Design review of a minibinder against UPF0235 protein SmB9_25030

The target was the bacterial UPF0235 protein SmB9_25030.

Target sequence: MDTALAALVSTGDTLAVRVTPKARGGERIVVEDTPEGPRARVWVSAPPEDGKANAAVCRLVAKALGLPKSAVSVARGDTSREKLLHIAR

Starting binder sequence: NPFLRRLKRIVWRYFVRAAQRHGQARRQGASRRRVRRLAALAARLNTMLDIIERLERIYRALQ

A model of the two together, with the target as the first chain:
């Protein structure tokens, strides 16, 4: 379980992420502070089209939080790499 | 369209903040009135994002 990620979602049920699809350096999650608030950067090897990056992001975040894959969904994603996830627990 | 992209980025920031505050209020047991106000704000911002995305599709189709 990723302690920094778990702390970020501990008081709520959403997680703001910035996604880099087709990543070559391995899949990973990094929590960062931004002027707009904390968020997670997520690198996935999956391509962006056909929901593939979305599915990979949800899988990776669920794994990092020790939750079933079904607990994490995309609440709103635009066509850019910024997404809002919902965490059901 | 650079203007629509910039506008979408701004509205996205406010949407995410409203949605996060809504989820926090719900989980922390805030008043029903506060939870409803935050949900309504997030919903209005979500509608603005829908409109911007429609305009982007129209603009792209004209290319």
């Amino acid at each position: 379980m990723d302690t920094a990620l778990a702390a970020l979602v501990s008081t709520g049920d959403t997680l703001a992420v910035r996604v880099t699809p087709k990543a070559r350096g391995g899949e990973r999650i990094v929590v960062e502070d931004t002027p707009e608030g904390p968020r997670a950067r997520v690198w996935v090897s999956a391509p962006p089209e056909d929901g593939k990056a979305n599915a990979a992001v949800c899988r990776l975040v669920a794994k990092a939080l020790g939750l079933p894959k079904s607990a994490v969904s995309v609440a709103r994603g635009d066509t850019s790499r910024e997404k809002l996830l919902h965490i059901a627990r | 369209n650079p203007f629509l992209r910039r506008l979408k980025r701004i509205v996205w920031r406010y949407f995410v903040r409203a949605a996060q505050r809504h989820g926090q209020a719900r989980r922390q047991g805030a008043s029903r009135r506060r939870v409803r106000r935050l949900a309504a704000l997030a919903a209005r911002l979500n509608t603005m994002l829908d409109i911007i995305e429609r305009l982007e599709r129209i603009y792209r189709a004209l290319q």

Every structure and effect described here rests on computed predictions rather than measurements.

The first variant, Q24F, replaced a glutamine in the binder's first helix that lay against target T11. Compared with the starting design, it produced much looser predicted binding. No reliable pose emerged, perhaps because the site suited a slender polar side chain better than a rigid ring.

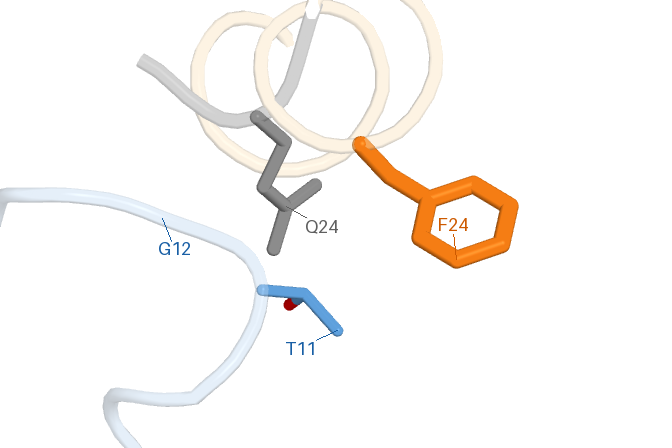
Q24F overlaid on the earlier pose near target T11 and G12, with the old side chain gray, the new one orange and target residues blue. Dashes in these pictures mark polar contacts in a single prediction; the text goes by what most predictions agree on, which may be fewer bonds.

R27M changed a first-helix arginine that touched target G12, hydrogen-bonded to its backbone and sat near the like-charged target R89. Predicted affinity was about maintained, and the edit was not kept. Methionine rested against target T11, G12 and D13, so added packing and reduced repulsion may have offset the lost bond.

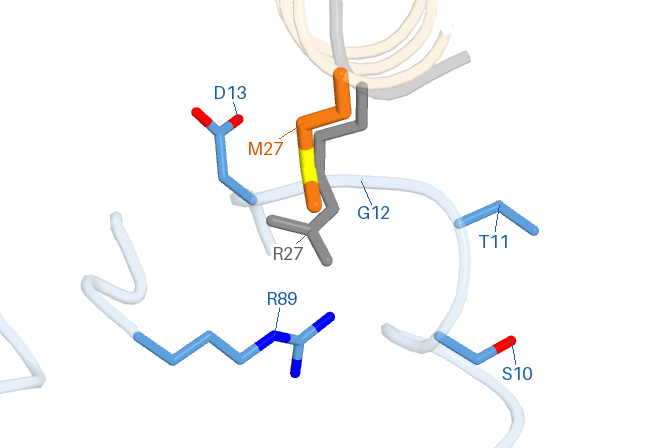
R27M with target S10, T11, G12, D13 and R89.

K8I replaced a first-helix lysine that had no consistent contact with the target. This variant was predicted to bind worse. Isoleucine found no lasting partner either, so the contacts did not explain the loss.

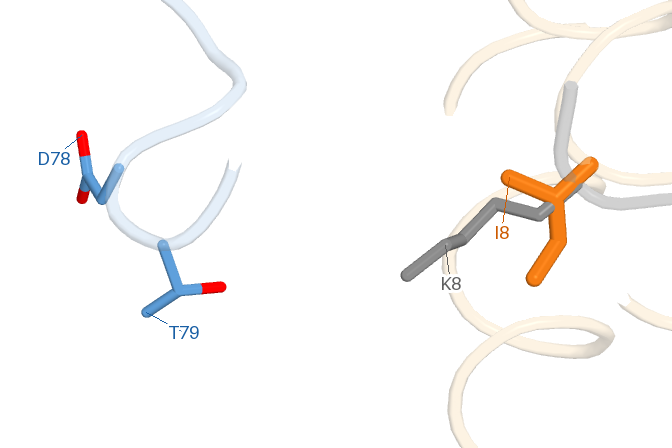
K8I with target D78 and T79.

N46G removed a second-helix side chain that lay against target R76 and hydrogen-bonded to it. The variant came out far behind the running best in the predictions. Its placement was uncertain, plausibly because glycine gave up the bond and made the helix more flexible.

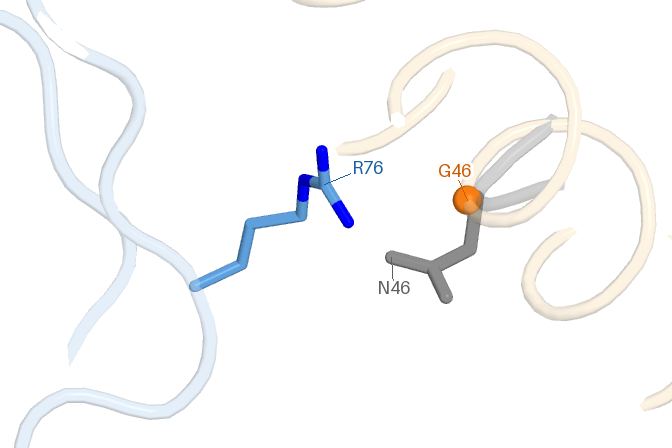
N46G overlaid on the earlier pose beside target R76.

L49K put lysine in place of a second-helix leucine that pressed against target R76. The binder bearing it was predicted to stick far worse than the running best. No dependable complex emerged, and a positive charge was probably a poor substitute for nonpolar packing beside an arginine.

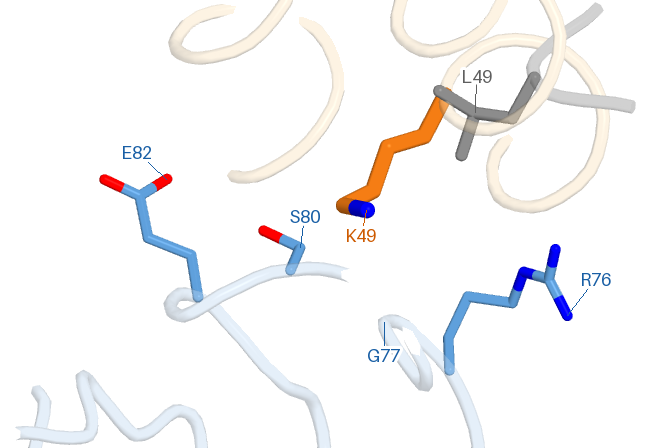
L49K with target R76, G77, S80 and E82.

G23L added a side chain where the first helix just grazed target T11, G12 and D13. Predicted binding went down sharply. The binder had no well-defined pose, suggesting that leucine crowded a target loop that glycine could approach closely.

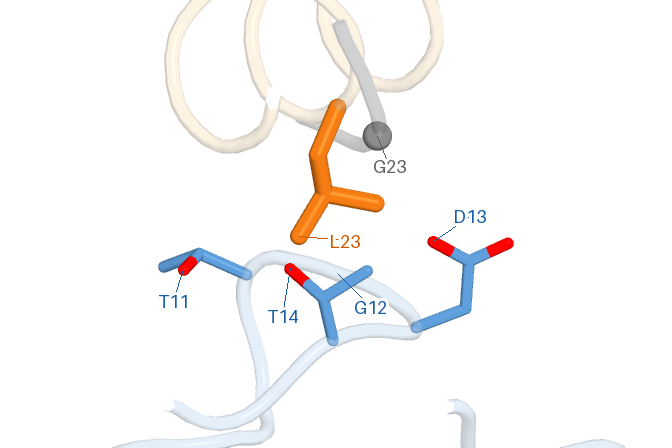
G23L with target T11, G12, D13 and T14.

A19F enlarged a first-helix alanine in light contact with target T14 and L84. Against the running best, it produced much looser modelled binding. The docking became unreliable, possibly because a space that held a methyl group could not take a ring.

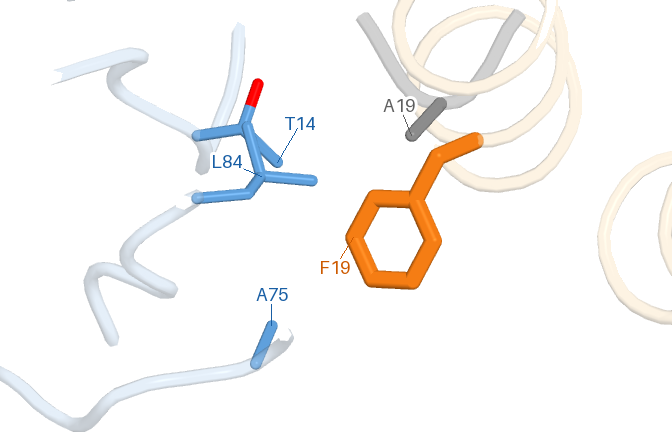
A19F with target T14, A75 and L84.

F15L replaced the first-helix phenylalanine that rested on target R76 and L84. Predicted affinity decreased steeply. With no trustworthy pose to inspect, the likely reading was that hydrophobicity alone could not replace the ring's reach and flat face.

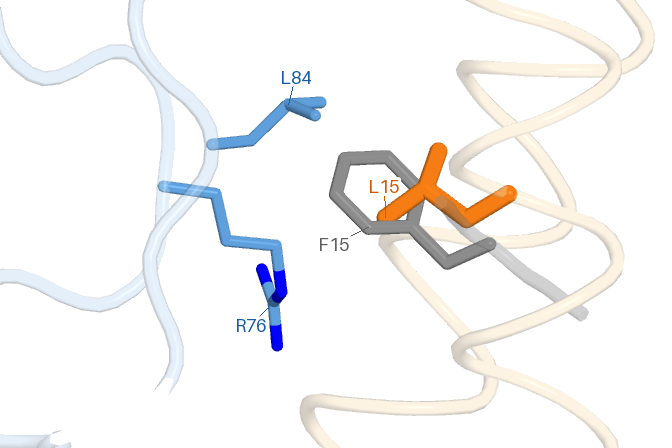
F15L with target R76 and L84.

F15D put an acid at the same site against target R76 and L84. This variant was predicted to bind far worse, and its position was uncertain. Although aspartate can pair with arginine, it was probably too short and polar to cover the leucine.

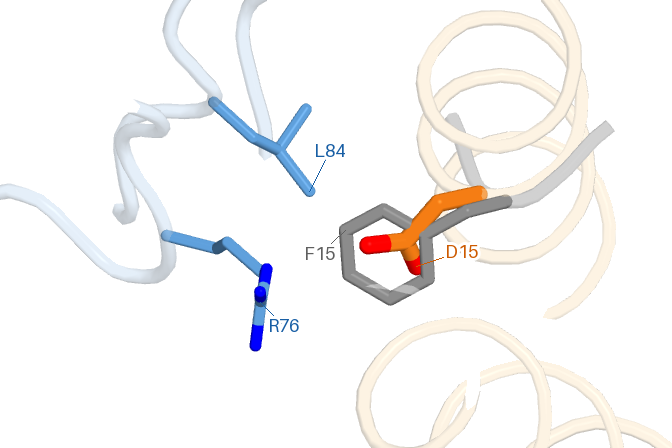
F15D overlaid on the earlier pose near target R76 and L84.

E53G removed a second-helix glutamate that formed a salt bridge with target R76. It was computed to fall far behind the running best. No convincing pose remained, which could reflect the lost charge pair, a less stable helix or both.

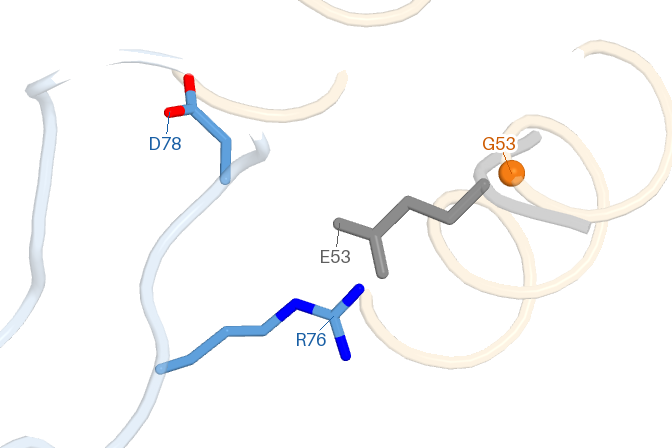
E53G with target R76 and D78.

L49S exchanged the leucine lying against target R76 for a small polar residue. The resulting binder was expected to stick far worse than the running best, and it could not be placed reliably. Together with L49K, this suggested that losing leucine's packing was costly even without an added charge.

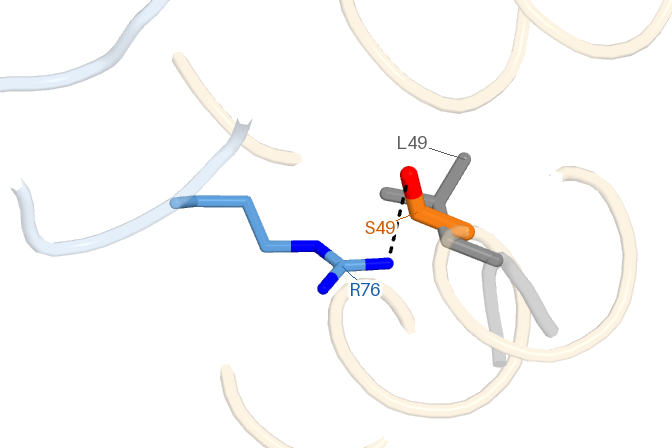
L49S with target R76.

R13W replaced a first-helix arginine that touched target E36 and formed a salt bridge with it. Predicted binding went up, and this variant displaced the starting design as the running best. Tryptophan lay against target A16, E36 and R39, so its broad surface apparently outweighed the lost charge pair.

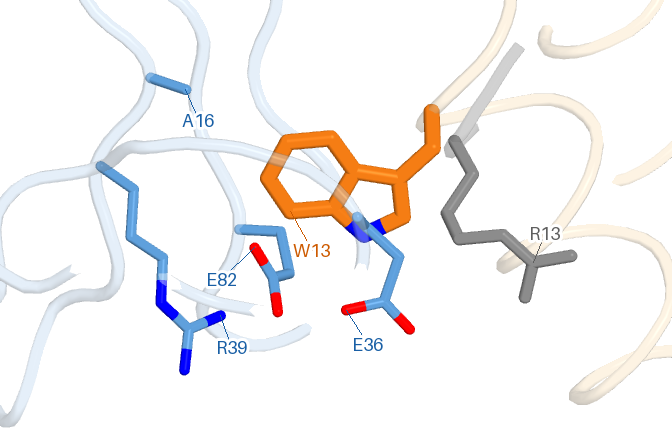
R13W with target A16, E36, R39 and E82.

E53F, made on the R13W design, swapped the glutamate paired with target R76 for an aromatic ring. It produced much looser predicted binding than the running best, with no settled pose. Since neither glycine nor phenylalanine could stand in, the negative charge was probably what mattered.

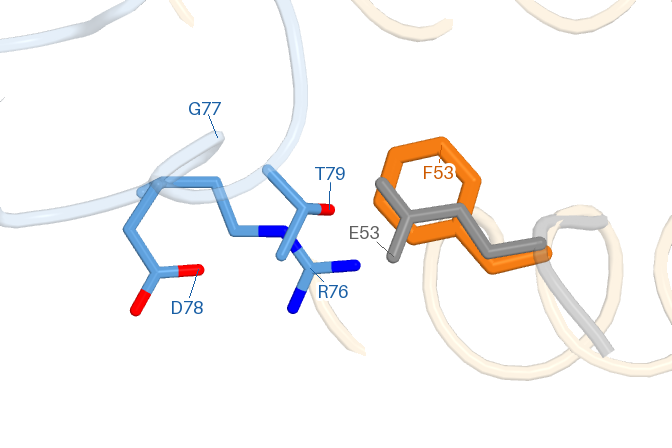
E53F with target R76, G77, D78 and T79.

R9K changed a first-helix arginine that had no regular partner on the target. Computed affinity was roughly maintained, and the running best was unchanged. Lysine kept the charge and likewise made no lasting contact, which probably explained the tie.

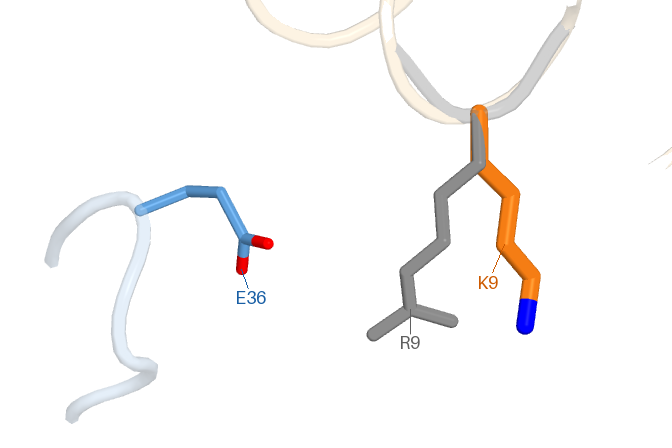
R9K with target E36.

R9H put histidine in place of that same unengaged arginine. This variant was predicted to bind better, and the edit was carried forward with R13W. Histidine hydrogen-bonded to target E36, perhaps because its shorter, stiffer side chain held a donor in place more readily than arginine or lysine.

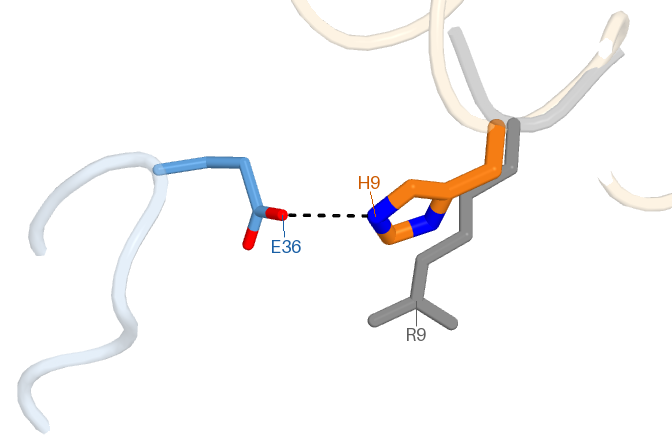
R9H with target E36.

A42V enlarged a second-helix alanine that made no persistent target contact. It came out ahead of the running best in the predictions and was kept alongside R9H+R13W. Valine did not engage the target either, so the contacts left the gain unexplained.

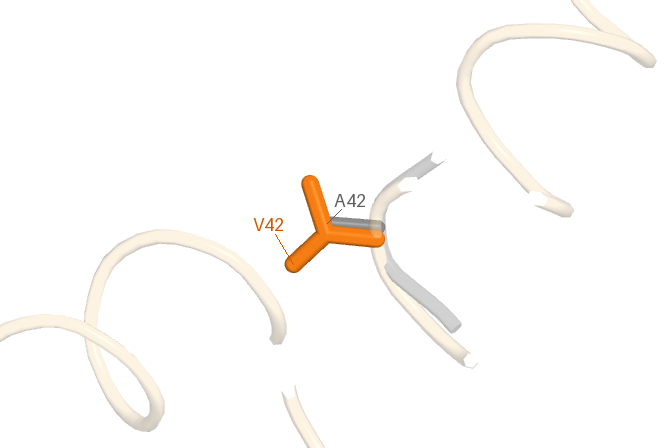
A42V, with no target residue near enough to draw.

W13I replaced the tryptophan that by then rested on target E36 and R39. The binder bearing it was predicted to stick worse than the running best, so tryptophan stayed. Isoleucine touched only target E36. Binder H9 and R17 lost their hydrogen bonds to that residue and binder V16 left target A16, although binder W12 gained a hydrogen bond to target E82. The large ring may therefore have helped seat its neighbors as well.

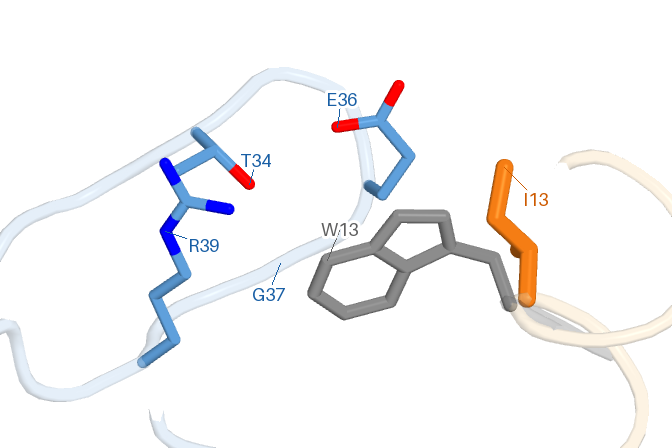
W13I with target T34, E36, G37 and R39.

Q24S shortened the glutamine that, in the running best, both touched target T11 and hydrogen-bonded to it. Modelled binding went down sharply, leaving no credible pose. Serine was polar but probably could not reach, and together with Q24F this pointed to a need for both length and hydrogen bonding.

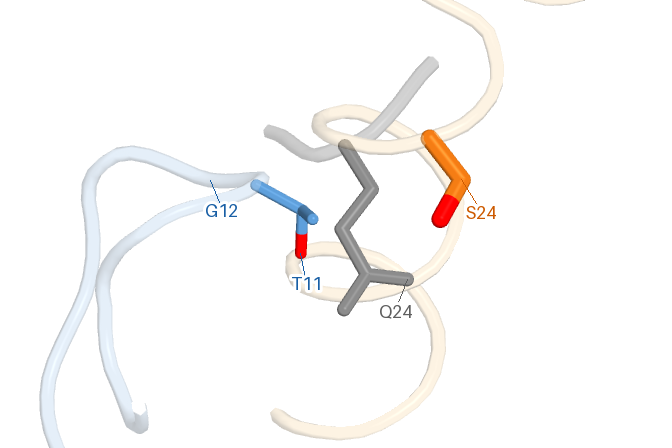
Q24S overlaid on the earlier pose near target T11 and G12.

F15Y added a hydroxyl to the ring lying on target R76 and L84. It produced about equivalent predicted binding and was not adopted. Tyrosine kept both contacts, although binder N46 no longer packed against target R76. Set beside F15L and F15D, this suggested that the aromatic ring was the important feature.

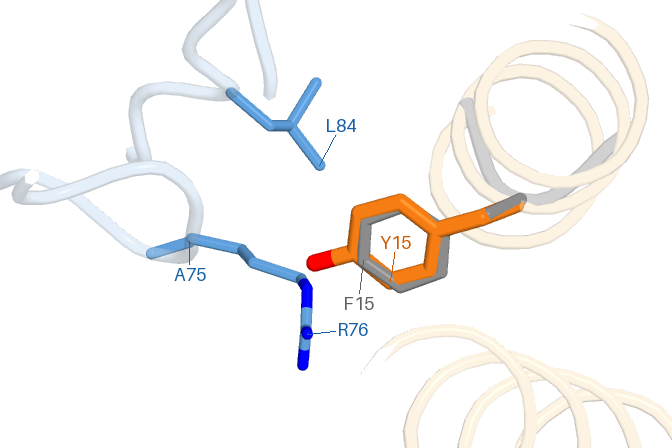
F15Y with target A75, R76 and L84.

The best design overall was R9H+R13W+A42V. It was predicted to bind far better than the starting design, and its interface was modelled with confidence.

Final binder sequence: NPFLRRLKHIVWWYFVRAAQRHGQARRQGASRRRVRRLAALVARLNTMLDIIERLERIYRALQ

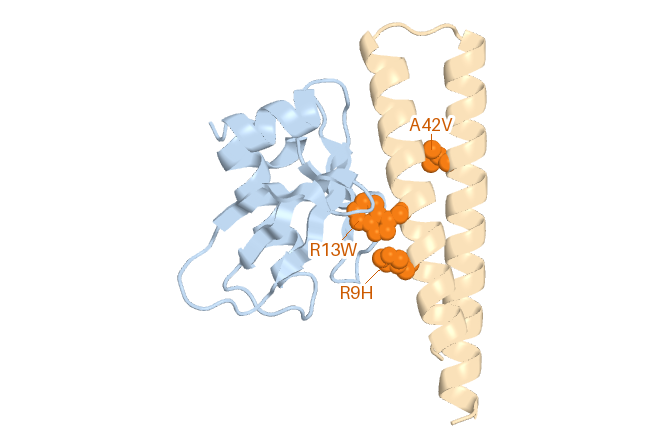
The final complex, with the target pale blue, the binder pale orange and the side chains changed by R9H+R13W+A42V as orange spheres.

The predictions favored a binder that surrounded target R76 and covered target L84. From the first helix, this took an aromatic ring at position 15, either phenylalanine or tyrosine. From the second, it took hydrogen-bonding N46, nonpolar L49 and acidic E53. Binder W12 and V16 added packing and binder D50 added another salt bridge to target R76, though these three were never varied.

Near target E36 and R39, the predictions favored a broad tryptophan at binder position 13 and a hydrogen-bonding histidine at 9. Along the target loop from T11 to D13, they favored a tiny glycine at binder position 23 and a long, polar glutamine at 24, while 27 accepted arginine or methionine. Binder R26, also never varied, paired with target D13. Valine was preferred to alanine at binder position 42 for no evident interface reason.

On these predictions, the changes to avoid were adding bulk at binder positions 19 or 23, giving up the rings at 13 or 15, making 24 short or aromatic, putting a polar or positive residue at 49, and removing the polar partners of target R76. Isoleucine at binder position 8 was also unfavorable, so a position without target contacts was not necessarily free to change.